# A nanobody against the helices and loop of a plant dynein light chain

The site on this dynein light chain from flowering plants (Mesangiospermae) posed a problem of mixed chemistry. Nonpolar side chains on two helices lay among charged and polar ones, beside a loop bearing arginines. A binder had to cover the greasy surface while accommodating the charges around it.

Target sequence: MEEKDRRLARRPPLRRTRSASAPAPAIDELHLAAIAAGLNIRPRSADMAPAMQEKAFRFARRIVDSAGDRRPSPTQIALALKKEFDSSYGLAWHCVVGKSFGSFLTHSPGGFVYFSLDGLSLLLFKTEVRPVAAK

Starting nanobody (VHH): QVQLQESGGGLVQPGGSLRLSCAASGFTFSDYAMRWYRQAPGEEREFVAFIFITDEVTNYADSVKGRFTISRDNGKNTLYLQMNSLKPEDTAVYFCVAVDEDGRESWGQGTQVTVSS

Folding the sequences together gives this model.
């Protein structure tokens, strides 16, 4: 139930107090790069907190790997990712999965990640949804 | 600690139907992806069906598509396989498999399905 959330919970990046040292890279950014490499995922572009990107990478890898020899369809992967992010971070997330596509879009700040996994491109992003007034 | 118990197997005529169940205990069922495998005598285990932790993500072996339906009831900690239009080549021991977040598999003991006239 909360195991994924505990794994995704991250300490703030360490702050170096010694001015003579080169600036330390953010721990979350170094950790994210290592996670992506270990999952055989290629990050492409993001405007998203490292912990959220980690969740997207791990969840996508899990969808594909837990299926065994038969990868789920791009639509099934997209739906699962979208629903997981809606549940974890609130509405409204959208996901496009395919081998090749062009895209250009406007997204909520901090709500965009684009990455590749096993020959698929995955685009996951958030927008603000307003209820339409009932007549 | 993972415990999986299949049931619902039996003898059925070609064209018939069976519903297999897999009762799960000793773990948080809703956190596990689930699979069905089968093994005929003298053959290797063969993938049958998959369902993710959410029930909208499923996949099937080509040999069972359109005839078998995998489903899960997380409230009852139970995995199901509805098998319709059964054929003699579906005769096998059917195994329930739980797949954790790390990809580790836990296997049930199996239930026999026999399709014969």
């Amino acid at each position: 139930m909360e195991e994924k959330d505990r794994r995704l919970a991250r300490r703030p990046p360490l702050r170096r107090t010694r001015s003579a040292s080169a600036p330390a890279p953010a721990i979350d950014e170094l950790h994210l790069a290592a996670i992506a490499a270990g999952l055989n995922i290629r990050p492409r572009s993001a405007d998203m907190a490292p912990a959220m990107q980690e969740k997207a990478f791990r969840f996508a890898r899990r969808i594909v790997d837990s299926a065994g020899d038969r990868r789920p369809s791009p639509t099934q992967i997209a739906l699962a990712l979208k629903k997981e992010f809606d549940s974890s971070y609130g509405l409204a997330w959208h996901c496009v999965v395919g081998k090749s596509f062009g895209s250009f879009l406007t997204h909520s700040p901090g709500g965009f990640v684009y990455f590749s996994l096993d020959g698929l491109s995955l685009l996951l992003f958030k927008t603000e949804v307003r209820p339409v007034a009932a007549k | 600690q993972v415990q999986l118990q299949e049931s619902g197997g039996g003898l059925v005529q070609p064209g018939g139907s069976l519903r297999l169940s897999c009762a799960a205990s000793g773990f948080t069922f809703s956190d596990y992806a689930m699979r069905w495998y089968r093994q005929a005598p003298g053959e290797e285990r063969e993938f049958v069906a998959f369902i993710f932790i959410t029930d909208e993500v499923t996949n099937y072996a080509d040999s069972v598509k359109g005839r078998f339906t995998i489903s899960r009831d997380n409230g009852k900690n139970t995995l199901y396989l509805q098998m319709n239009s059964l054929k003699p080549e579906d005769t096998a021991v059917y195994f329930c498999v739980a797949v954790d977040e790390d990809g580790r598999e836990s296997w049930g003991q199996g239930t026999q399905v026999t399709v014969s006239s």

All structures were models, and effects on binding were computed from them rather than measured. Residues were numbered sequentially along each chain, not by an antibody scheme. Each round was compared with the parent, the best design up to that point.

## The CDR2 phenylalanines and the edge of CDR3

Round 1 changed binder phenylalanine 50 to leucine. Its ring had rested against target Ser66 and Ala67. The mutation was strongly disfavored by the calculation, and the parent was kept. No reliable binding pose emerged, perhaps because a smaller, branched side chain could not cover these small residues as a flat ring did.

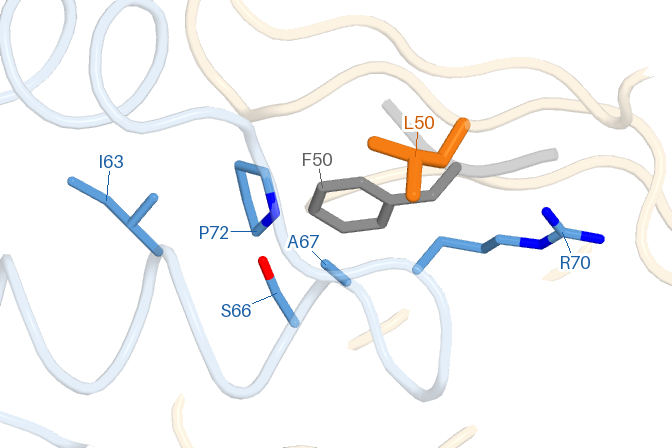
Phenylalanine 50 to leucine near target Ser66 and Ala67, with the old side chain gray, the new one orange and target residues blue. These views use one predicted model apiece and draw its polar contacts as dashes; only those that persist from model to model count as bonds in the text.

In round 2, binder glutamate 101 was changed to lysine. The glutamate had lain against target Arg62 and near the like charge of target Glu3. Affinity was expected to stay about the same, so the parent stood. Lys101 still touched Arg62, and relief of repulsion from Glu3 may have been offset by placing a positive charge beside arginine.

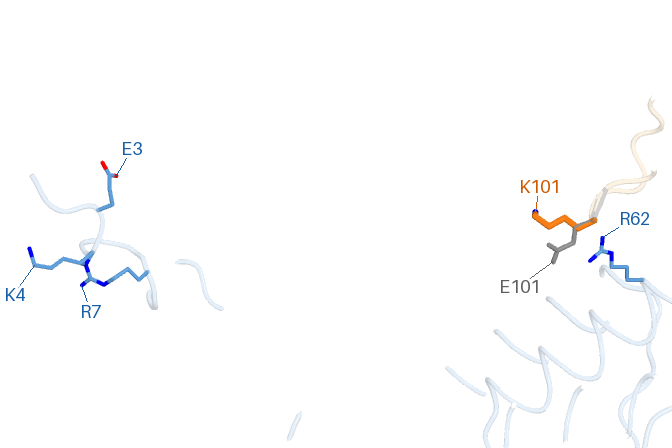
Glutamate 101 to lysine, with target Glu3, Lys4, Arg7 and Arg62.

Round 3 converted binder phenylalanine 52 to leucine, replacing a ring in contact with target Phe59, Arg62, Ile63 and Ser66. This was expected to reduce affinity greatly and was discarded. The variant could not be placed with confidence, suggesting that hydrophobicity without the ring's breadth was insufficient here.

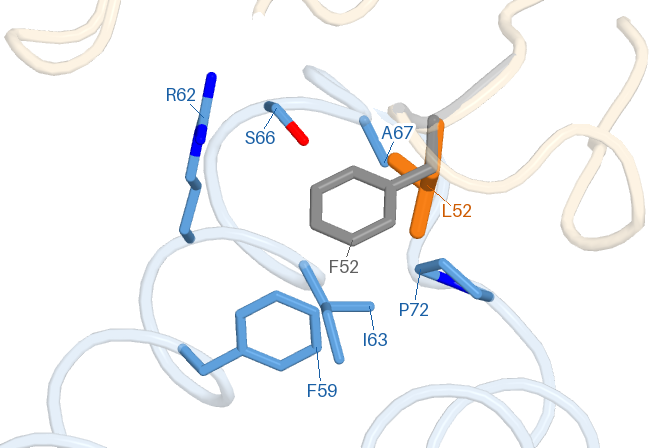
Phenylalanine 52 to leucine, laid onto the parent's pose, with target Phe59, Arg62, Ile63 and Ser66.

## The target loop and adjoining helices

Round 4 combined two binder mutations, threonine 58 to tyrosine and asparagine 59 to glutamine. The Thr58 backbone had hydrogen-bonded to target Gln76, while Asn59 had leaned on target Arg70 and bonded to the backbone of Arg70 and Arg71. The pair was computed to be favorable and became the parent. Tyr58 kept the backbone bond, and Gln59 kept the Arg70 packing and the Arg71 bond. The longer amide may have fitted the loop more comfortably, but the contacts did not explain the gain, and this round could not apportion credit.

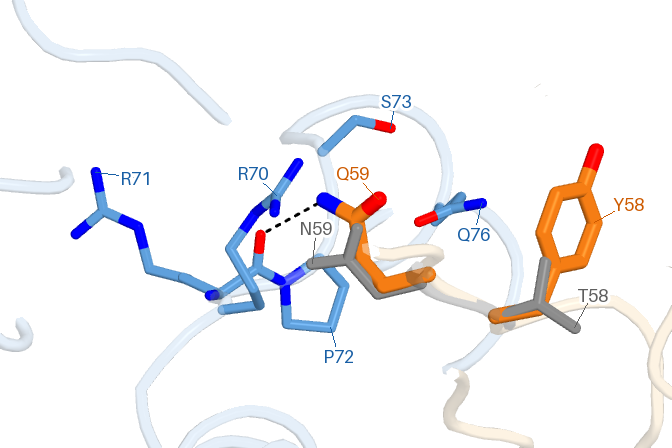
Threonine 58 to tyrosine and asparagine 59 to glutamine, with target Arg70, Arg71, Pro72 and Gln76.

Binder valine 57, which sat against target Pro72 and Gln76, was changed to isoleucine in round 5. The calculation disfavored the mutation, and valine stayed. Ile57 had additionally reached target Ile63 and Ala80, and binder Glu56 now touched target Lys83. More contact was therefore no guarantee of improvement; the extra carbon may have crowded a space that valine already filled.

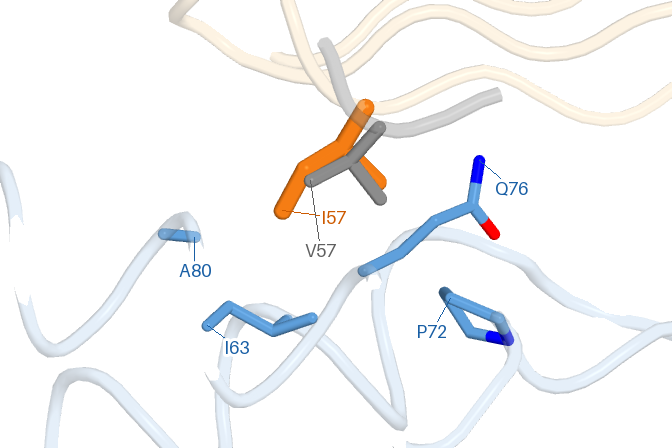
Valine 57 to isoleucine, with target Ile63, Pro72, Gln76 and Ala80.

Round 6 took binder valine 99 to asparagine, at a CDR3 position that had packed against target Ser66. The change was computed to be highly unfavorable and was dropped. The modelling gave no dependable pose. Although serine is polar, an amide here may have lost its water without finding suitable hydrogen-bond partners.

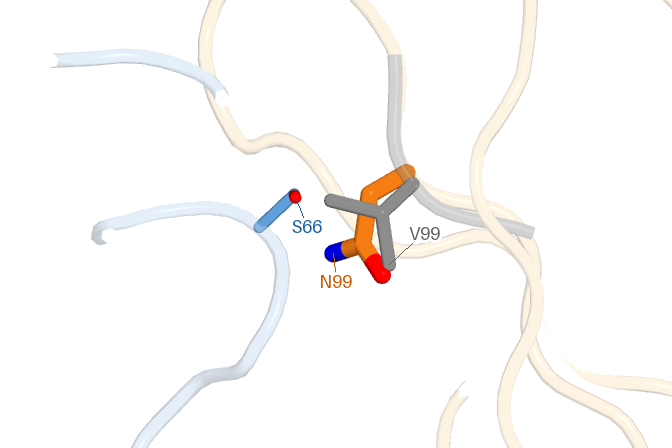
Valine 99 to asparagine, laid onto the parent's pose, with target Ser66.

## The CDR2 tip and surrounding positions

In round 7, binder threonine 54 was changed to isoleucine. The threonine had made no consistent contact with the target. The mutation was expected to enhance affinity and was carried forward. Ile54 lay against target Phe59, Ala80 and Lys83, and binder Ile53 also met Phe59. Covering this patch, probably including the hydrocarbon stem of the lysine, appeared to outweigh a new approach between the like charges of binder Lys65 and target Arg70.

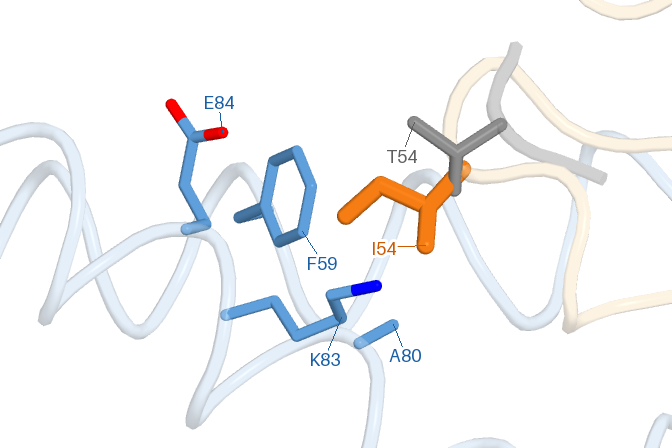
Threonine 54 to isoleucine, with target Phe59, Ala80, Lys83 and Glu84.

Round 8 paired binder arginine 35 to serine with phenylalanine 50 to leucine. Arg35 had hydrogen-bonded to the backbone of target Ser66, and Phe50 had covered Ser66 and Ala67. A large reduction in affinity was expected, and neither mutation was retained. No trustworthy pose was found. Serine was probably too short to preserve the bond, but Leu50 had been very damaging alone, so the cost of losing Arg35 remained unknown.

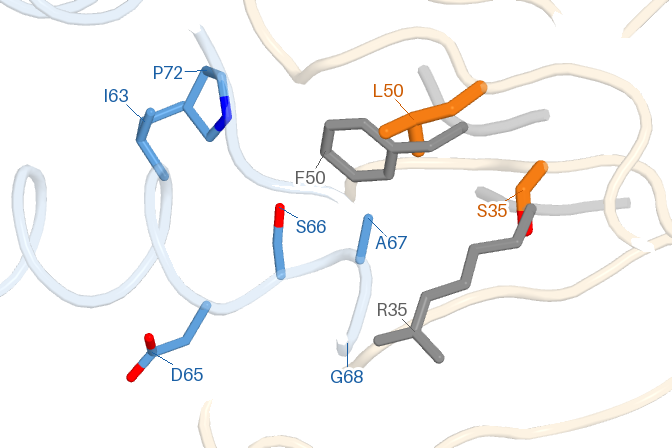
Arginine 35 to serine and phenylalanine 50 to leucine, with target Asp65, Ser66, Ala67 and Gly68.

Round 9 changed binder tyrosine 58 to leucine, at a position that had bonded to target Gln76 through its backbone. The calculation showed no clear preference, leaving the parent in place. Leu58 preserved that bond, and the backbone of binder Glu56 formed another to Gln76. A main-chain interaction plausibly had little need of the ring.

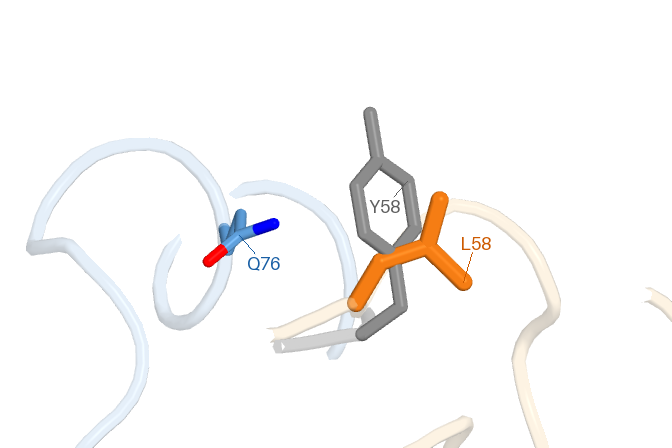
Tyrosine 58 to leucine, with target Gln76.

Round 10 introduced binder tyrosine 32 to phenylalanine together with tyrosine 58 to threonine. Tyr32 had only grazed target Arg62, while Tyr58 had supplied the backbone bond to Gln76. The combination was computed to be roughly neutral and was not adopted. Both contacts persisted, and binder Glu56 again gained a backbone bond to Gln76. Neither tyrosine side chain seemed to contribute much.

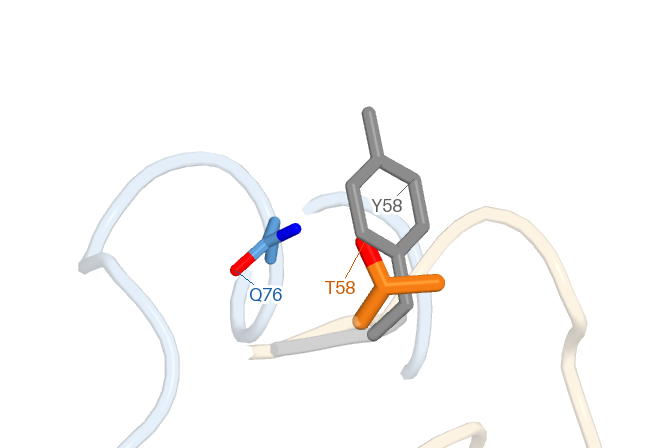
Tyrosine 58 to threonine, with target Gln76.

In round 11, binder phenylalanine 52 was changed to proline, removing the aromatic group that met target Phe59, Arg62, Ile63 and Ser66. The calculation heavily disfavored this variant, and the parent was kept. As with leucine, the binding pose was left uncertain. Proline offered far less surface and may also have distorted the CDR2 backbone.

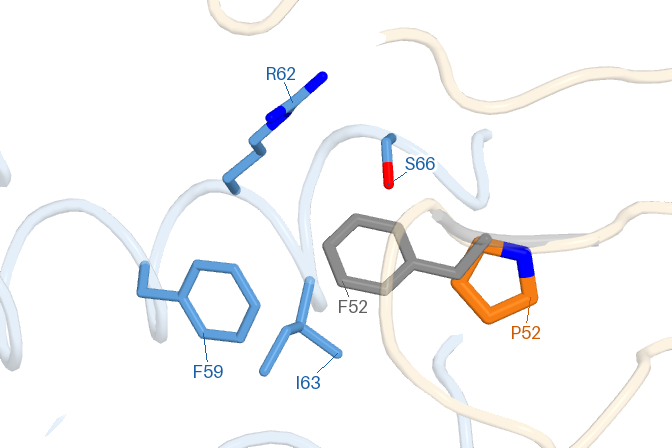
Phenylalanine 52 to proline, laid onto the parent's pose, with target Phe59, Arg62, Ile63 and Ser66.

Round 12 changed binder isoleucine 54 to tyrosine. The isoleucine had covered target Phe59, Ala80 and Lys83. Favored by the calculation, this variant became the parent. Tyr54 retained those contacts and added packing and a hydrogen bond with target Glu84, while binder Phe52 now reached Ala80. Tyrosine probably suited the patch by offering a ring to its nonpolar part and a hydroxyl to its acidic rim.

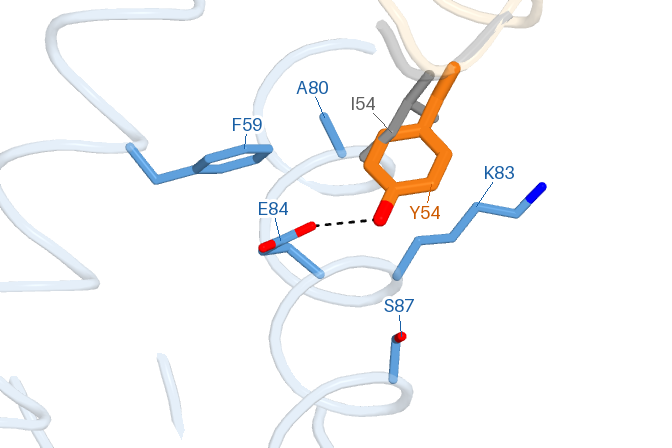
Isoleucine 54 to tyrosine, with target Phe59, Ala80, Lys83 and Glu84.

## The CDR2 contacts around target Gln76 and Ile63

Binder tyrosine 58, still linked to target Gln76 through its backbone, was changed to aspartate in round 13. Little change in affinity was expected, and tyrosine remained. Asp58 kept the backbone bond and added a side-chain bond to Gln76, which may merely have replaced equally good bonds with water.

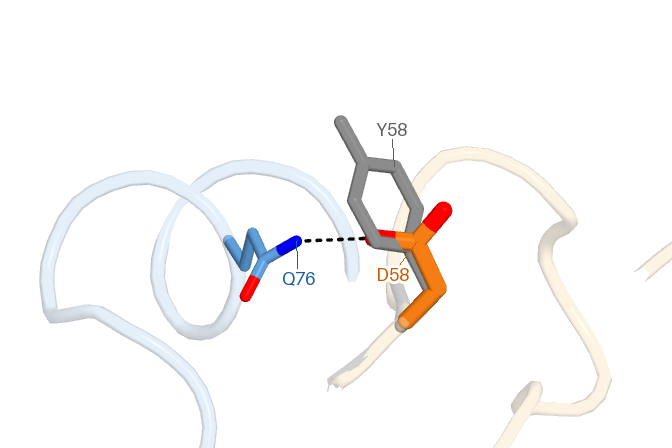
Tyrosine 58 to aspartate, with target Gln76.

Round 14 tested binder tyrosine 58 to threonine alone, at the same backbone contact with target Gln76. The reversion was computed to make little difference, so the parent was unchanged. The bond survived, although binder Gln59 lost contact with target Pro72. This indifference suggested that Gln59 had supplied the gain in round 4, though the parent had changed since then.

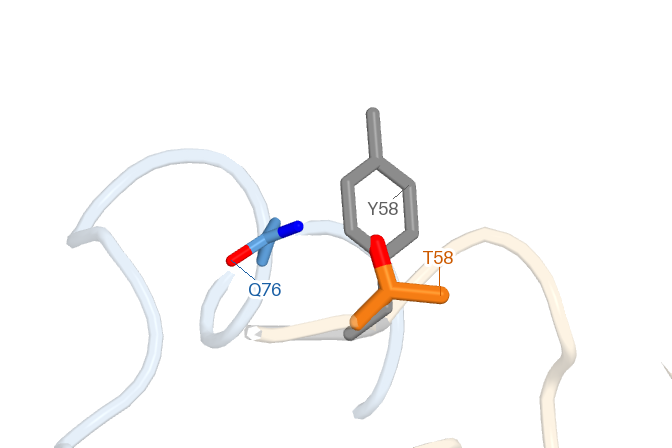
Tyrosine 58 to threonine, with target Gln76.

Round 15 changed binder phenylalanine 52 to tryptophan. The phenylalanine had by then contacted target Phe59, Arg62, Ile63, Ser66 and Ala80. The mutation was expected to reduce affinity sharply and was rejected. Trp52 kept these contacts apart from Ala80, and binder Gln59 lost target Pro72. Such modest losses did not explain so large an effect, but the bulkier ring may have fitted poorly between the helices.

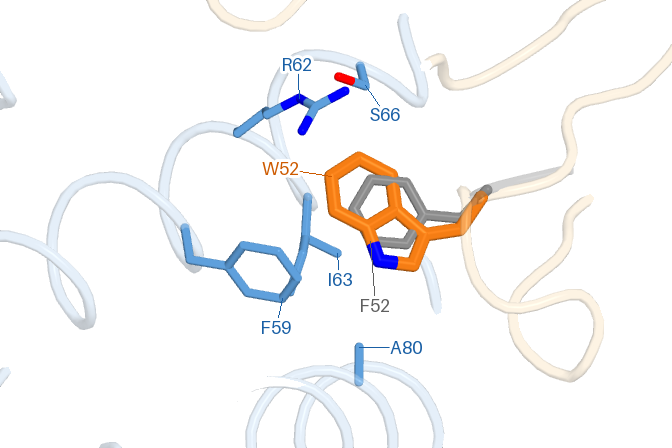
Phenylalanine 52 to tryptophan, with target Phe59, Arg62, Ile63, Ser66 and Ala80.

## The preferred interface

The best design came from round 12 and differed from the start by Tyr54, Tyr58 and Gln59. It was strongly favored over the starting nanobody by the calculation, and its interface was modelled with confidence.

Final sequence: QVQLQESGGGLVQPGGSLRLSCAASGFTFSDYAMRWYRQAPGEEREFVAFIFIYDEVYQYADSVKGRFTISRDNGKNTLYLQMNSLKPEDTAVYFCVAVDEDGRESWGQGTQVTVSS

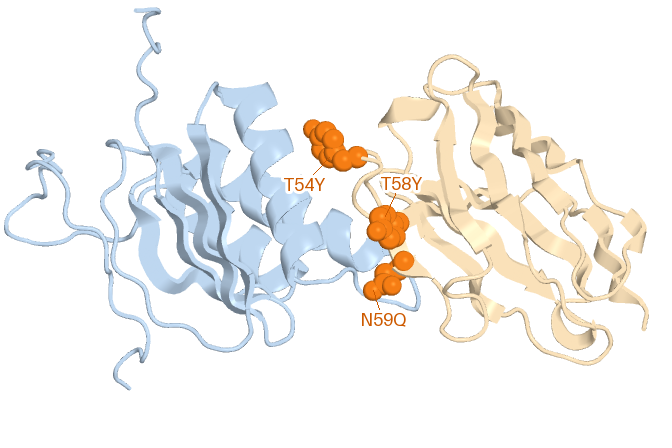
The final complex, with the target pale blue, the binder pale orange and side chains differing from the start as orange spheres.

The predictions favored an interface carried mainly by CDR2. Binder Phe50 covered target Ser66 and Ala67, and binder Phe52 occupied the surface around target Phe59 and Ile63. Binder position 54 benefited from a large side chain over target Phe59, Ala80 and Lys83, preferably a tyrosine able to bond to Glu84. Compact valines were preferred at binder positions 57 and 99, and probably glutamine at 59 against the target loop. Binder position 58 worked through its backbone and accepted varied side chains, while 101 tolerated either charge. The final model also held salt bridges from binder Glu56 to target Lys83 and from binder Asp62 to target Arg70, although neither was tested.

The calculations argued against leucine at binder position 50, any of the smaller or larger replacements tried at 52, extra bulk at 57 and a polar amide at 99. They favored keeping these close fits intact while extending the CDR2 tip over the neighboring nonpolar patch.